# Designing a minibinder for a DUF4440 domain-containing protein

The target is a DUF4440 domain-containing protein from Bacteroidota.

Target sequence: MKTLGFLCVTLLLFVSTVTAQNTVSPEDQSKIKQLIADETRAFYAKDYETWMTLYRQTPQTYFAQYEKGQLIVKDGWDALSSWATTWFNEGKKGAKPTFAREKTNFRKVNPTYVWVTFKQIKTLDGKKETSQELRIVELIKGEWKMVNHTSMPASTSSVKEELPISEKDKKPSAKSEKKQK

Starting binder: HDDDDDDADRDAKRFKAHIRAAIAKLVRQSRKKGMSDETLREHAKEAFKMFGQLDESELEAVLASAMS

Co-folded model of the target and the binder:
């Protein structure tokens, strides 16, 4: 028996014991990834009826995301669903974005309550936008449900592009012109 | 130039407010699920370091406020 083979077995045992303490099972990881993908697909497809079923509908539910240069924050299902029924009905169907997700990390709070973080790359009409994503998901009657959807742009430039007031134009004009008077 | 710096500062403040609100909500949501305050603090520190908008000192201050 070679010493190198013995060391490899020892390292594998060490890694296994650490991961077993805090890991989300591969089966649950797959289900949670599917929930995350389904929720985002339904949101951009303007499919309210599918999208709403993916959420835990309680006062604890939270949604925050930049859309069209506006930060949308809805704290509680009542606020979220009220906004969503209006927002989902106002848009036209159009090109659907695609998503890539990287560096997905699961942090178990308890067997039925999990934090998920990942980098998301949205591609729409050949343009890519990167965001940092947080989800909290909860196992309810055998199904994982969304409890928290929080999206943060990767850079401040992405936020500036989407502001409807043309913040850059307002700032320089107001400061420079007022002082010269 | 100076105007470009003012825009970046305003956007950074907006992002920090968003991150602060997200952390506060996450704390409220997770405390009821049996996580100790110390474990919650450590999980939130690791999760929010990836966002890059708060340095470690700022993140600690936000967490302390949210858990008070």
């Amino acid at each position: 028996m070679k010493t190198l083979g013995f060391l490899c077995v020892t390292l594998l045992l060490f890694v296994s014991t650490v991961t077993a303490q805090n890991t989300v099972s591969p089966e649950d990881q797959s289900k949670i990834k599917q929930l995350i993908a389904d929720e985002t697909r339904a949101f951009y497809a303007k499919d309210y009826e599918t999208w709403m079923t993916l959420y835990r509908q309680t006062p604890q539910t939270y949604f925050a995301q930049y859309e069209k240069g506006q930060l949308i924050v809805k704290d509680g299902w009542d606020a979220l669903s009220s906004w969503a029924t209006t927002w989902f009905n106002e848009g036209k169907k159009g090109a659907k974005p695609t998503f890539a997700r990287e560096k997905t990390n699961f942090r178990k709070v308890n067997p039925t309550y999990v934090w998920v973080t990942f980098k998301q790359i949205k591609t729409l009409d050949g343009k890519k936008e990167t965001s940092q994503e947080l989800r909290i998901v909860e196992l309810i009657k055998g199904e994982w449900k969304m409890v928290n959807h929080t999206s943060m742009p990767a850079s401040t430039s992405s936020v500036k592009e989407e502001l409807p007031i043309s913040e850059k134009d307002k700032k320089p004009s107001a400061k420079s012109e007022k002082k010269q008077k | 130039h100076d105007d470009d710096d003012d825009d970046a500062d305003r956007d950074a403040k907006r992002f920090k407010a968003h991150i602060r609100a997200a952390i506060a909500k996450l704390v409220r949501q997770s405390r009821k699920k049996g996580m100790s305050d110390e474990t919650l603090r450590e999980h939130a520190k690791e999760a929010f370091k990836m966002f890059g908008q708060l340095d470690e000192s700022e993140l600690e201050a936000v967490l302390a406020s949210a858990m008070s």

Every structure and binding outcome here comes from a prediction model, not from measurement.

## Helix 2 near target Gln132

Trial 1 makes the change M50H, which scores above the starting design. In the binder's second helix, Met50 lies against target Thr117, Phe118 and Gln132, whereas His50 only grazes Gln132. The contacts don't explain the gain, though a polar ring may suit this partly polar patch better than methionine does. The M50H design becomes the template, the best design so far and the base for further changes.

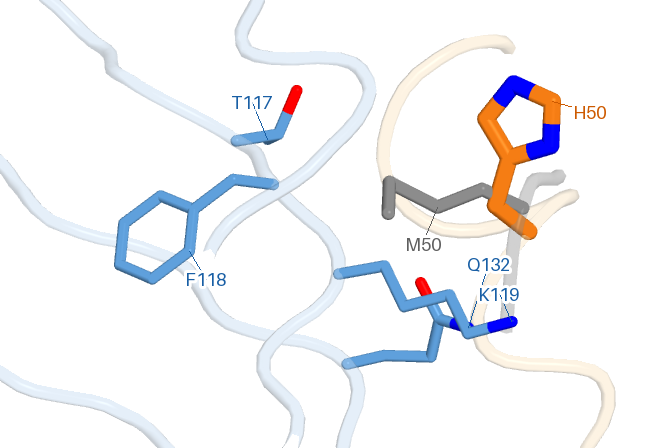
M50H near target Thr117, Phe118 and Gln132, with the old side chain in gray, the new one in orange and target residues in blue. These views use one predicted model apiece and draw its polar contacts as dashes; a bond that most other predictions lack is treated as absent in the text.

## Both helices and the connecting loop

With K25W/K33L/F51Y in trial 2, predicted binding is far weaker. In the template, binder Lys25 on helix 1 forms a salt bridge with target Asp75, loop residue Lys33 forms one with target Glu138, and Phe51 on helix 2 rests against target Gln132, Glu133 and Met152. The variant cannot be placed reliably on the target, so its contacts are unknown. Replacing both lysines with hydrophobic residues rules out those charge pairs, but no single change can be blamed.

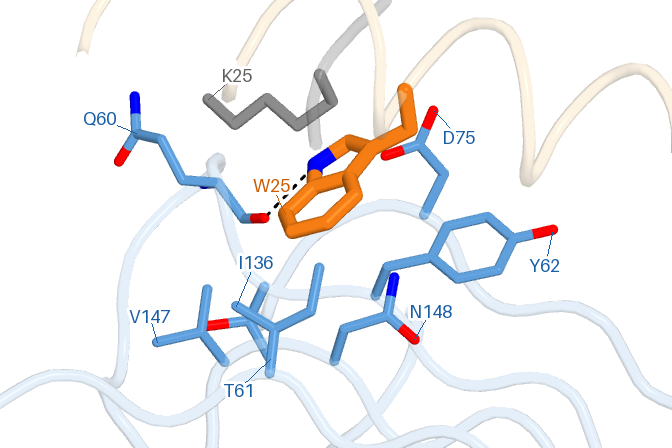
K25W beside target Gln60, Tyr62 and Asp75.

Trial 3, H18Y/Q29W/A47W, scores far below the template. On helix 1, binder His18 touches target Ala64, Leu71 and Met152 and hydrogen-bonds to the Ser151 backbone; Tyr18 keeps only Leu71 and Met152. Binder Gln29 hydrogen-bonds to target Asn148 and the Gln60 backbone, while Trp29 merely leans on Gln60. On helix 2, Trp47 reaches target Thr117, Gln132, Glu133 and Leu134, much more than the alanine does. The added bulk may be a poor trade for the lost hydrogen bonds.

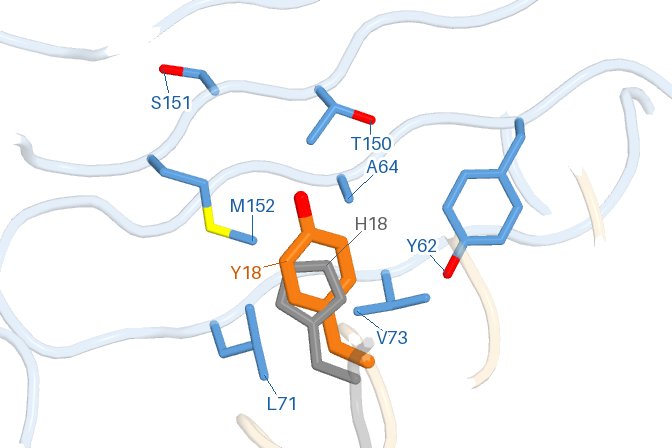
H18Y among target Ala64, Leu71, Ser151 and Met152.

Predicted binding is also far weaker in trial 4, with Q29R/E46Q/F51Y. Binder Arg29 keeps the bond to the target's Gln60 backbone but loses Asn148. Binder Gln46 makes a backbone hydrogen bond to target Arg107, which Glu46 only brushes, and Tyr51 bonds to the backbone of target Glu133 and Leu134. However, the binder shifts, and its His18 loses target Ala64, Ser151 and Met152. New hydrogen bonds in one place can come at the expense of contacts elsewhere.

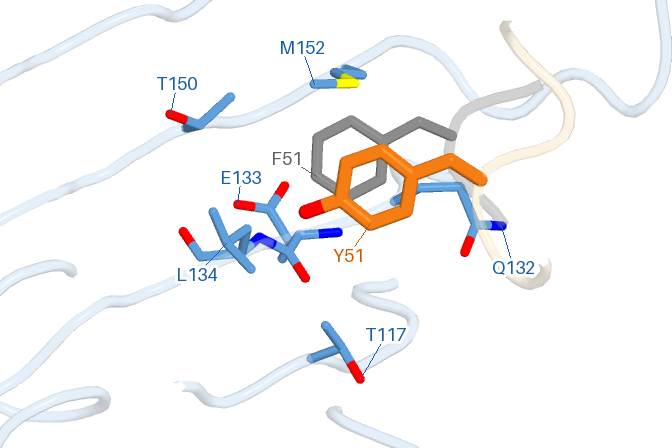
F51Y near target Gln132, Glu133, Leu134 and Met152, with the old binder laid onto the new pose.

## Helix 2 over target Arg107 and Trp115

Trial 5 tests H43L alone, and it scores below the template. Binder His43 sits against target Arg107 and Trp115, and so does Leu43. Yet the binder moves, and its His18 loses the bond to the target's Ser151 backbone. A flat, polar imidazole plausibly fits beside an arginine and a tryptophan in a way that branched leucine cannot copy.

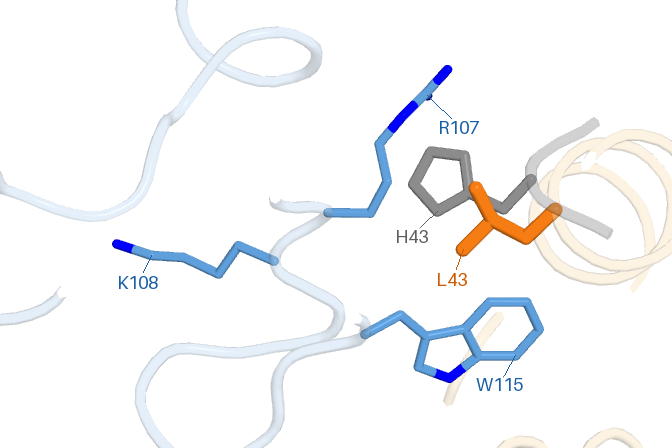
H43L next to target Arg107 and Trp115.

A47M, in trial 6, weakens predicted binding. Binder Ala47 makes only light contact with target Arg107 and Thr117, while Met47 spreads over Trp115, Thr117 and Leu134. The extra hydrophobic contact looks attractive, but the helix may need a small residue here to lie comfortably on the target's strands.

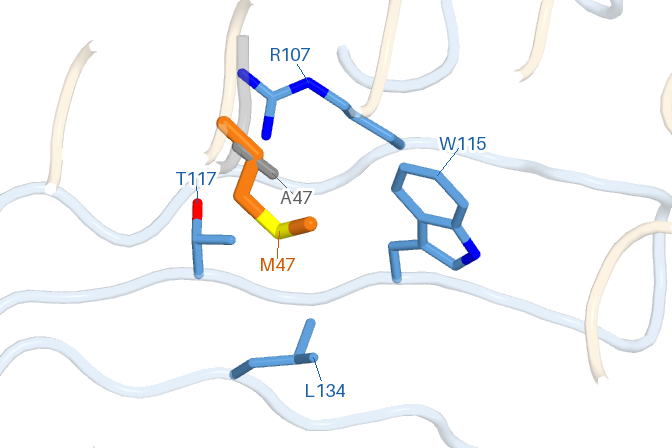
A47M facing target Trp115, Thr117 and Leu134.

Trial 7 puts A47R at the same spot and also lands below the template. Binder Arg47 hydrogen-bonds to target Asn105 and touches Trp115 and Thr117, but brings its positive charge close to target Arg107. Repulsion could contribute, although limited room is the simpler inference, since it also fits the methionine and tryptophan variants. Ala47 stays.

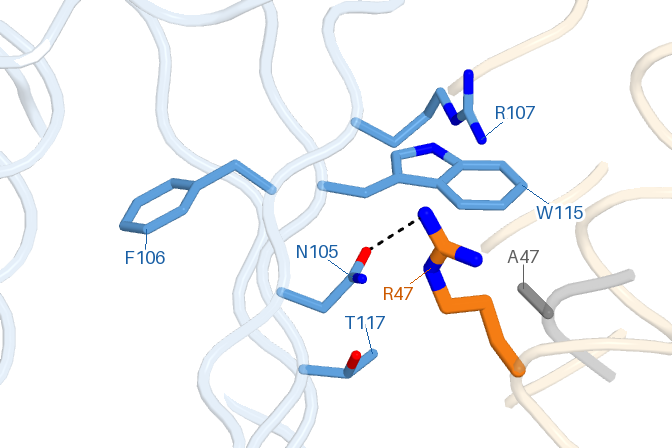
A47R near target Asn105, Arg107, Trp115 and Thr117.

## Helix 1 and the loop that follows it

In trial 8, K25A strengthens predicted binding. Binder Lys25 touches target Tyr62, bonds to the Gln60 backbone and pairs with Asp75; Ala25 retains only Tyr62. Binder Lys33 also loses its salt bridge to target Glu138, along with its closeness to the like-charged Arg56. Meanwhile, binder Gln29 gains a backbone hydrogen bond to target Tyr113 and packs against Asn148. Alanine favors helices and may let this one settle better, while exposed salt bridges often contribute little. K25A joins the template.

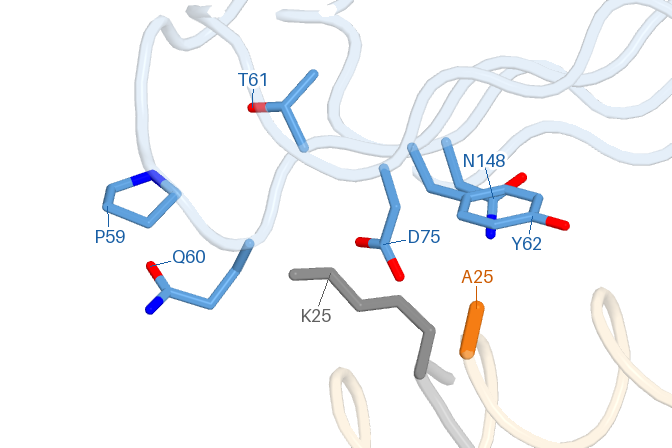
K25A beside target Gln60, Tyr62 and Asp75.

Trial 9, S30T, scores about level with the template. Binder Ser30 touches and hydrogen-bonds to target Trp115. Thr30 does both and also reaches target Val109, and the salt bridge from binder Lys33 to target Glu138 returns. Either hydroxyl side chain seems to serve, so Ser30 remains.

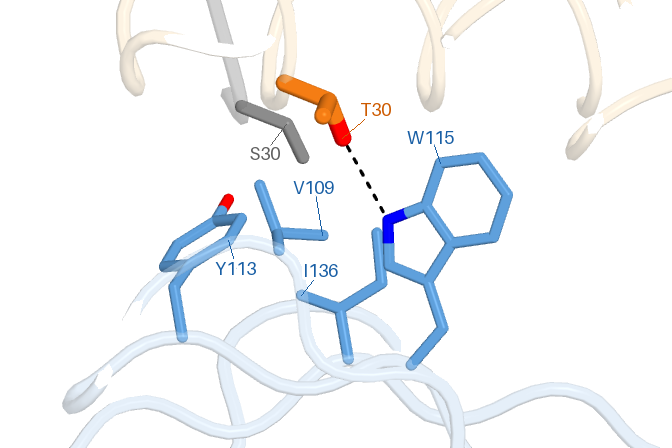
S30T near target Val109 and Trp115.

For D4E/H18W/K33T in trial 10, predicted binding falls far below the template's. Binder position 4 has no lasting target contact with either acid. Binder Trp18 extends the histidine's contacts to target Gln65, Tyr66 and Val73 and bonds to the Ile72 backbone. Binder Thr33 still touches target Tyr113 but loses the backbone bond to Asn110. Elsewhere, binder Leu26 loses target Leu134, and binder Ser30 no longer packs against Trp115. The larger ring may lever helix 1 out of place, though this trial cannot separate that from the loop change.

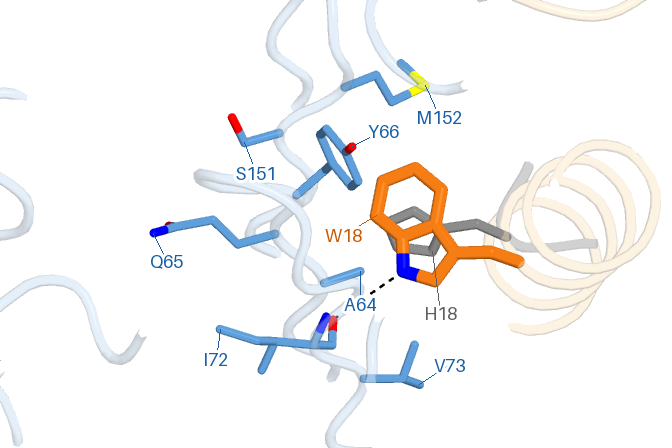
H18W among target Ala64, Gln65, Tyr66, Ile72, Val73 and Met152.

Trial 11 combines A12Q/F15H/K33R and scores above the template. Binder position 12 stays clear of the target. Binder His15 keeps the phenylalanine's contacts with target Tyr66 and Met152 but drops Pro153, and nearby His18 gains Tyr66. Binder Arg33 preserves the contacts with target Asn110 and Tyr113 and restores the Glu138 salt bridge, despite sitting near target Arg56. That bridge is a tempting explanation, but it also returns in trial 9 without benefit. Credit belongs to the set, and all three changes enter the template.

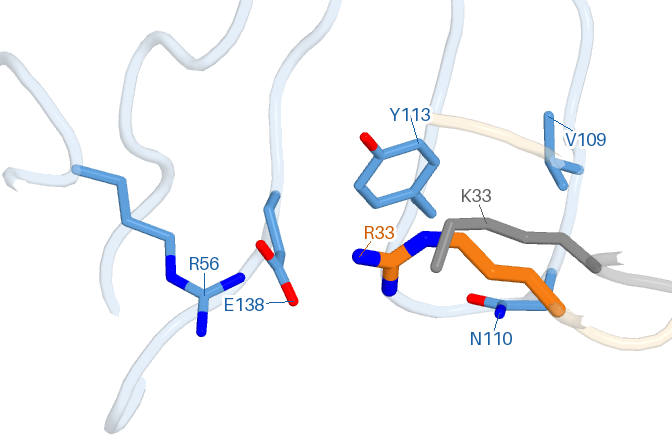
K33R near target Arg56, Asn110, Tyr113 and Glu138.

## The surface from target Trp115 to Met152

I19A/H43L/L54Y makes predicted binding much weaker in trial 12. Binder Ile19 rests on target Met152, which Ala19 hardly reaches. Binder Leu43 keeps target Trp115 but trades Arg107 for Val109, and position 54 has no persistent contact as leucine or tyrosine. Binder Leu26 loses target Leu134, while Ser30 loses its packing against target Trp115. Thinner hydrophobic packing may contribute, but H43L is already unfavorable alone in trial 5.

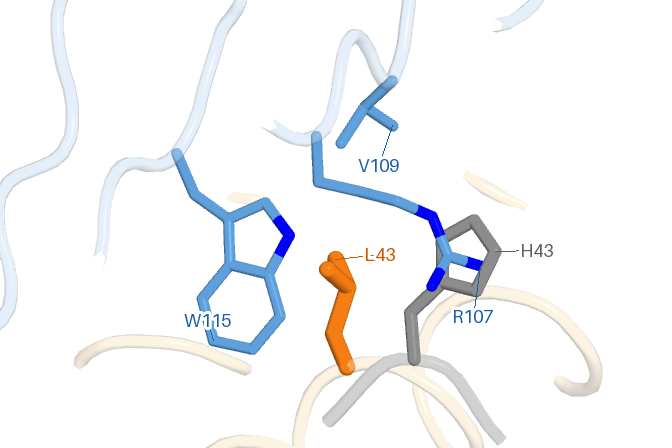
H43L with target Arg107, Val109 and Trp115.

Trial 13 isolates H43L on the current template, and it scores far lower. Binder Leu43 keeps the histidine's partners, target Arg107 and Trp115, and adds Val109. The pose shifts again: binder His15 leaves target Tyr66, and binder His18 loses target Ala64 and the Ser151 bond. This suggests that His43 helps position the whole binder. Because this change alone could account for a drop like trial 12's, that trial says little about positions 19 and 54.

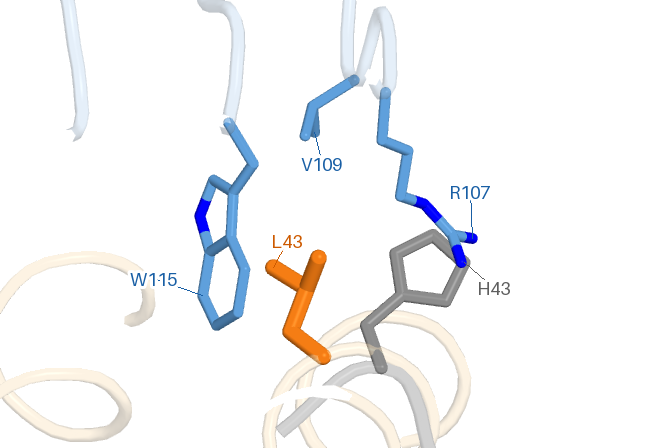
H43L near target Arg107, Val109 and Trp115, with the old binder laid onto the new pose.

With A22V, trial 14 gives weaker predicted binding. On helix 1, binder Ala22 just skims target Tyr62 and Thr150, and Val22 presses on Thr150. Binder His15 gains target Pro153, but His18, Phe51 and Gln53 lose target Ala64, Leu134 and Met152, respectively. Valine may act as a wedge here, and its beta-branched shape is also less suited to a helix.

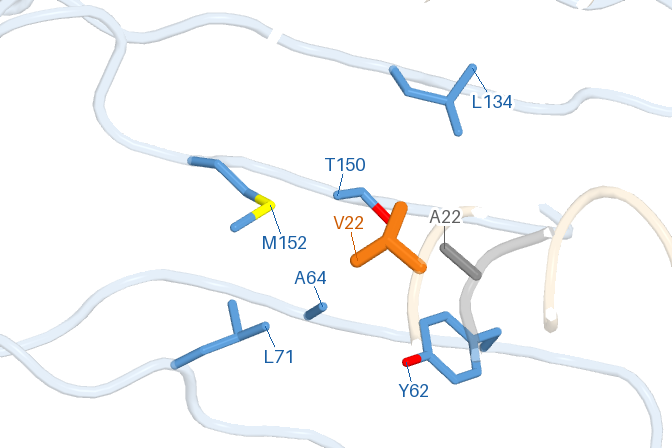
A22V near target Tyr62 and Thr150.

Trial 15, S30T/M35A/T39L, comes in below the template. Binder Thr30 keeps the bond to target Trp115 and adds Val109 and Tyr113. Shortening loop residue Met35 to alanine nearly removes its contact with target Val109, which Leu39 on helix 2 now reaches. Binder Leu26 loses target Leu134 and Ile136. Since S30T alone is neutral on an earlier template, suspicion falls on the other two changes, or on the combination.

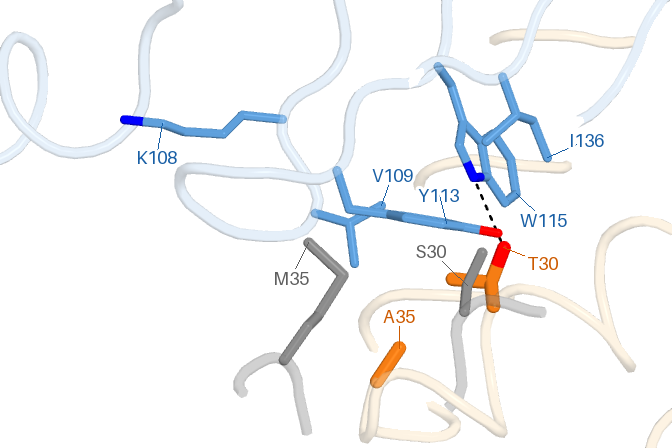
S30T and M35A near target Val109, Tyr113 and Trp115.

## The N-terminal part of helix 1

R14K leaves predicted binding essentially unchanged in trial 16. Binder Arg14 and Lys14 both only brush target Tyr66, and both are positive, so little changes at the interface. The template keeps Arg14.

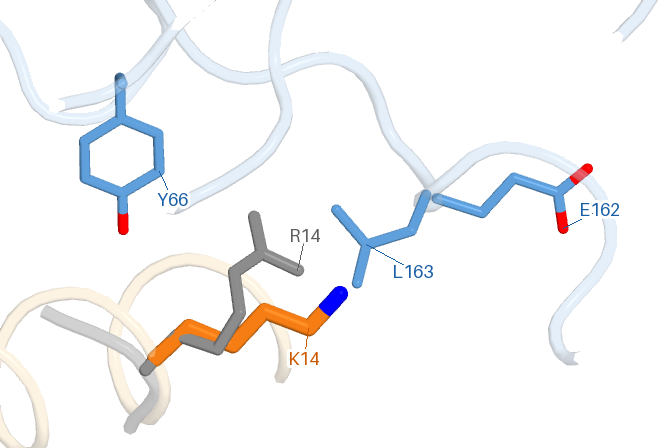
R14K near target Tyr66, Glu162 and Leu163.

In trial 17, D6E scores about the same as the template. Neither acid at binder position 6 makes a lasting target contact, and the charge is preserved. Asp6 stays.

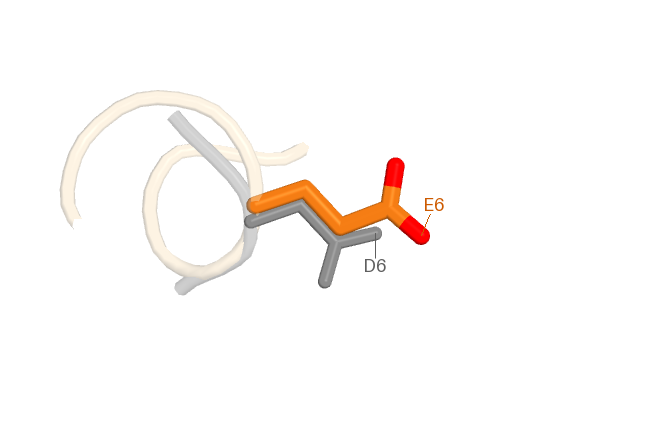
D6E, with no target residue close enough to be drawn.

## What the target wants from a binder

The best design is the template from trial 11, carrying A12Q/F15H/K25A/K33R/M50H. It scores far above the start, and its interface is predicted with confidence.

Final binder: HDDDDDDADRDQKRHKAHIRAAIAALVRQSRKRGMSDETLREHAKEAFKHFGQLDESELEAVLASAMS

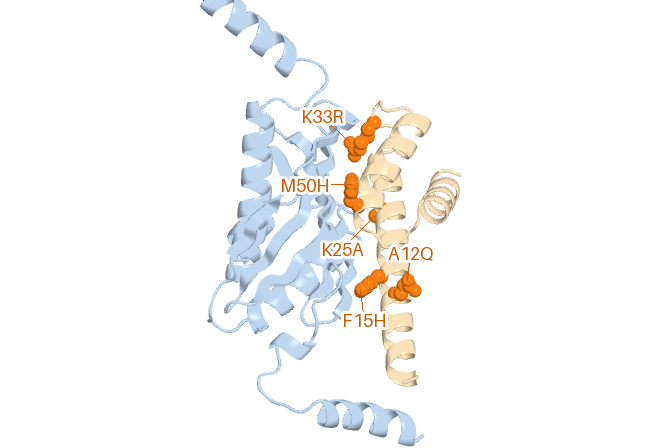
The final complex, with the target in pale blue, the binder in pale orange and the side chains that differ from the start as orange spheres.

The predictions favor two helices lying across the target's strands and covering two hydrophobic patches. Around target Trp115, binder Leu26, Leu40, His43 and Ala44 provide packing, with Leu26 also reaching Leu134 and Ile136, and Met35 covering Val109. Around target Met152, the binder supplies His15, His18, Ile19, Phe51 and Gln53. Many of these are never changed alone, so their roles are inferred from the modelled contacts.

Polar side chains complete the predicted fit. Binder His18 bonds to the target's Ser151 backbone, Gln29 to Asn148 and nearby backbone, and Ser30 to Trp115, where threonine also serves. Binder Arg28 and Arg33 pair with target Asp75 and Glu138.

Single changes favor alanine at binder positions 22, 25 and 47, and histidine over leucine at 43 and over methionine at 50. Swaps that preserve charge are tolerated at 6 and 14. The predictions argue against enlarging 22 or 47 and, less firmly because those changes come in groups, against bigger rings at 18, replacing Gln29, or tyrosine at 51. On this target, a change that adds contacts locally often scores lower, so check whether the rest of the binder keeps its place.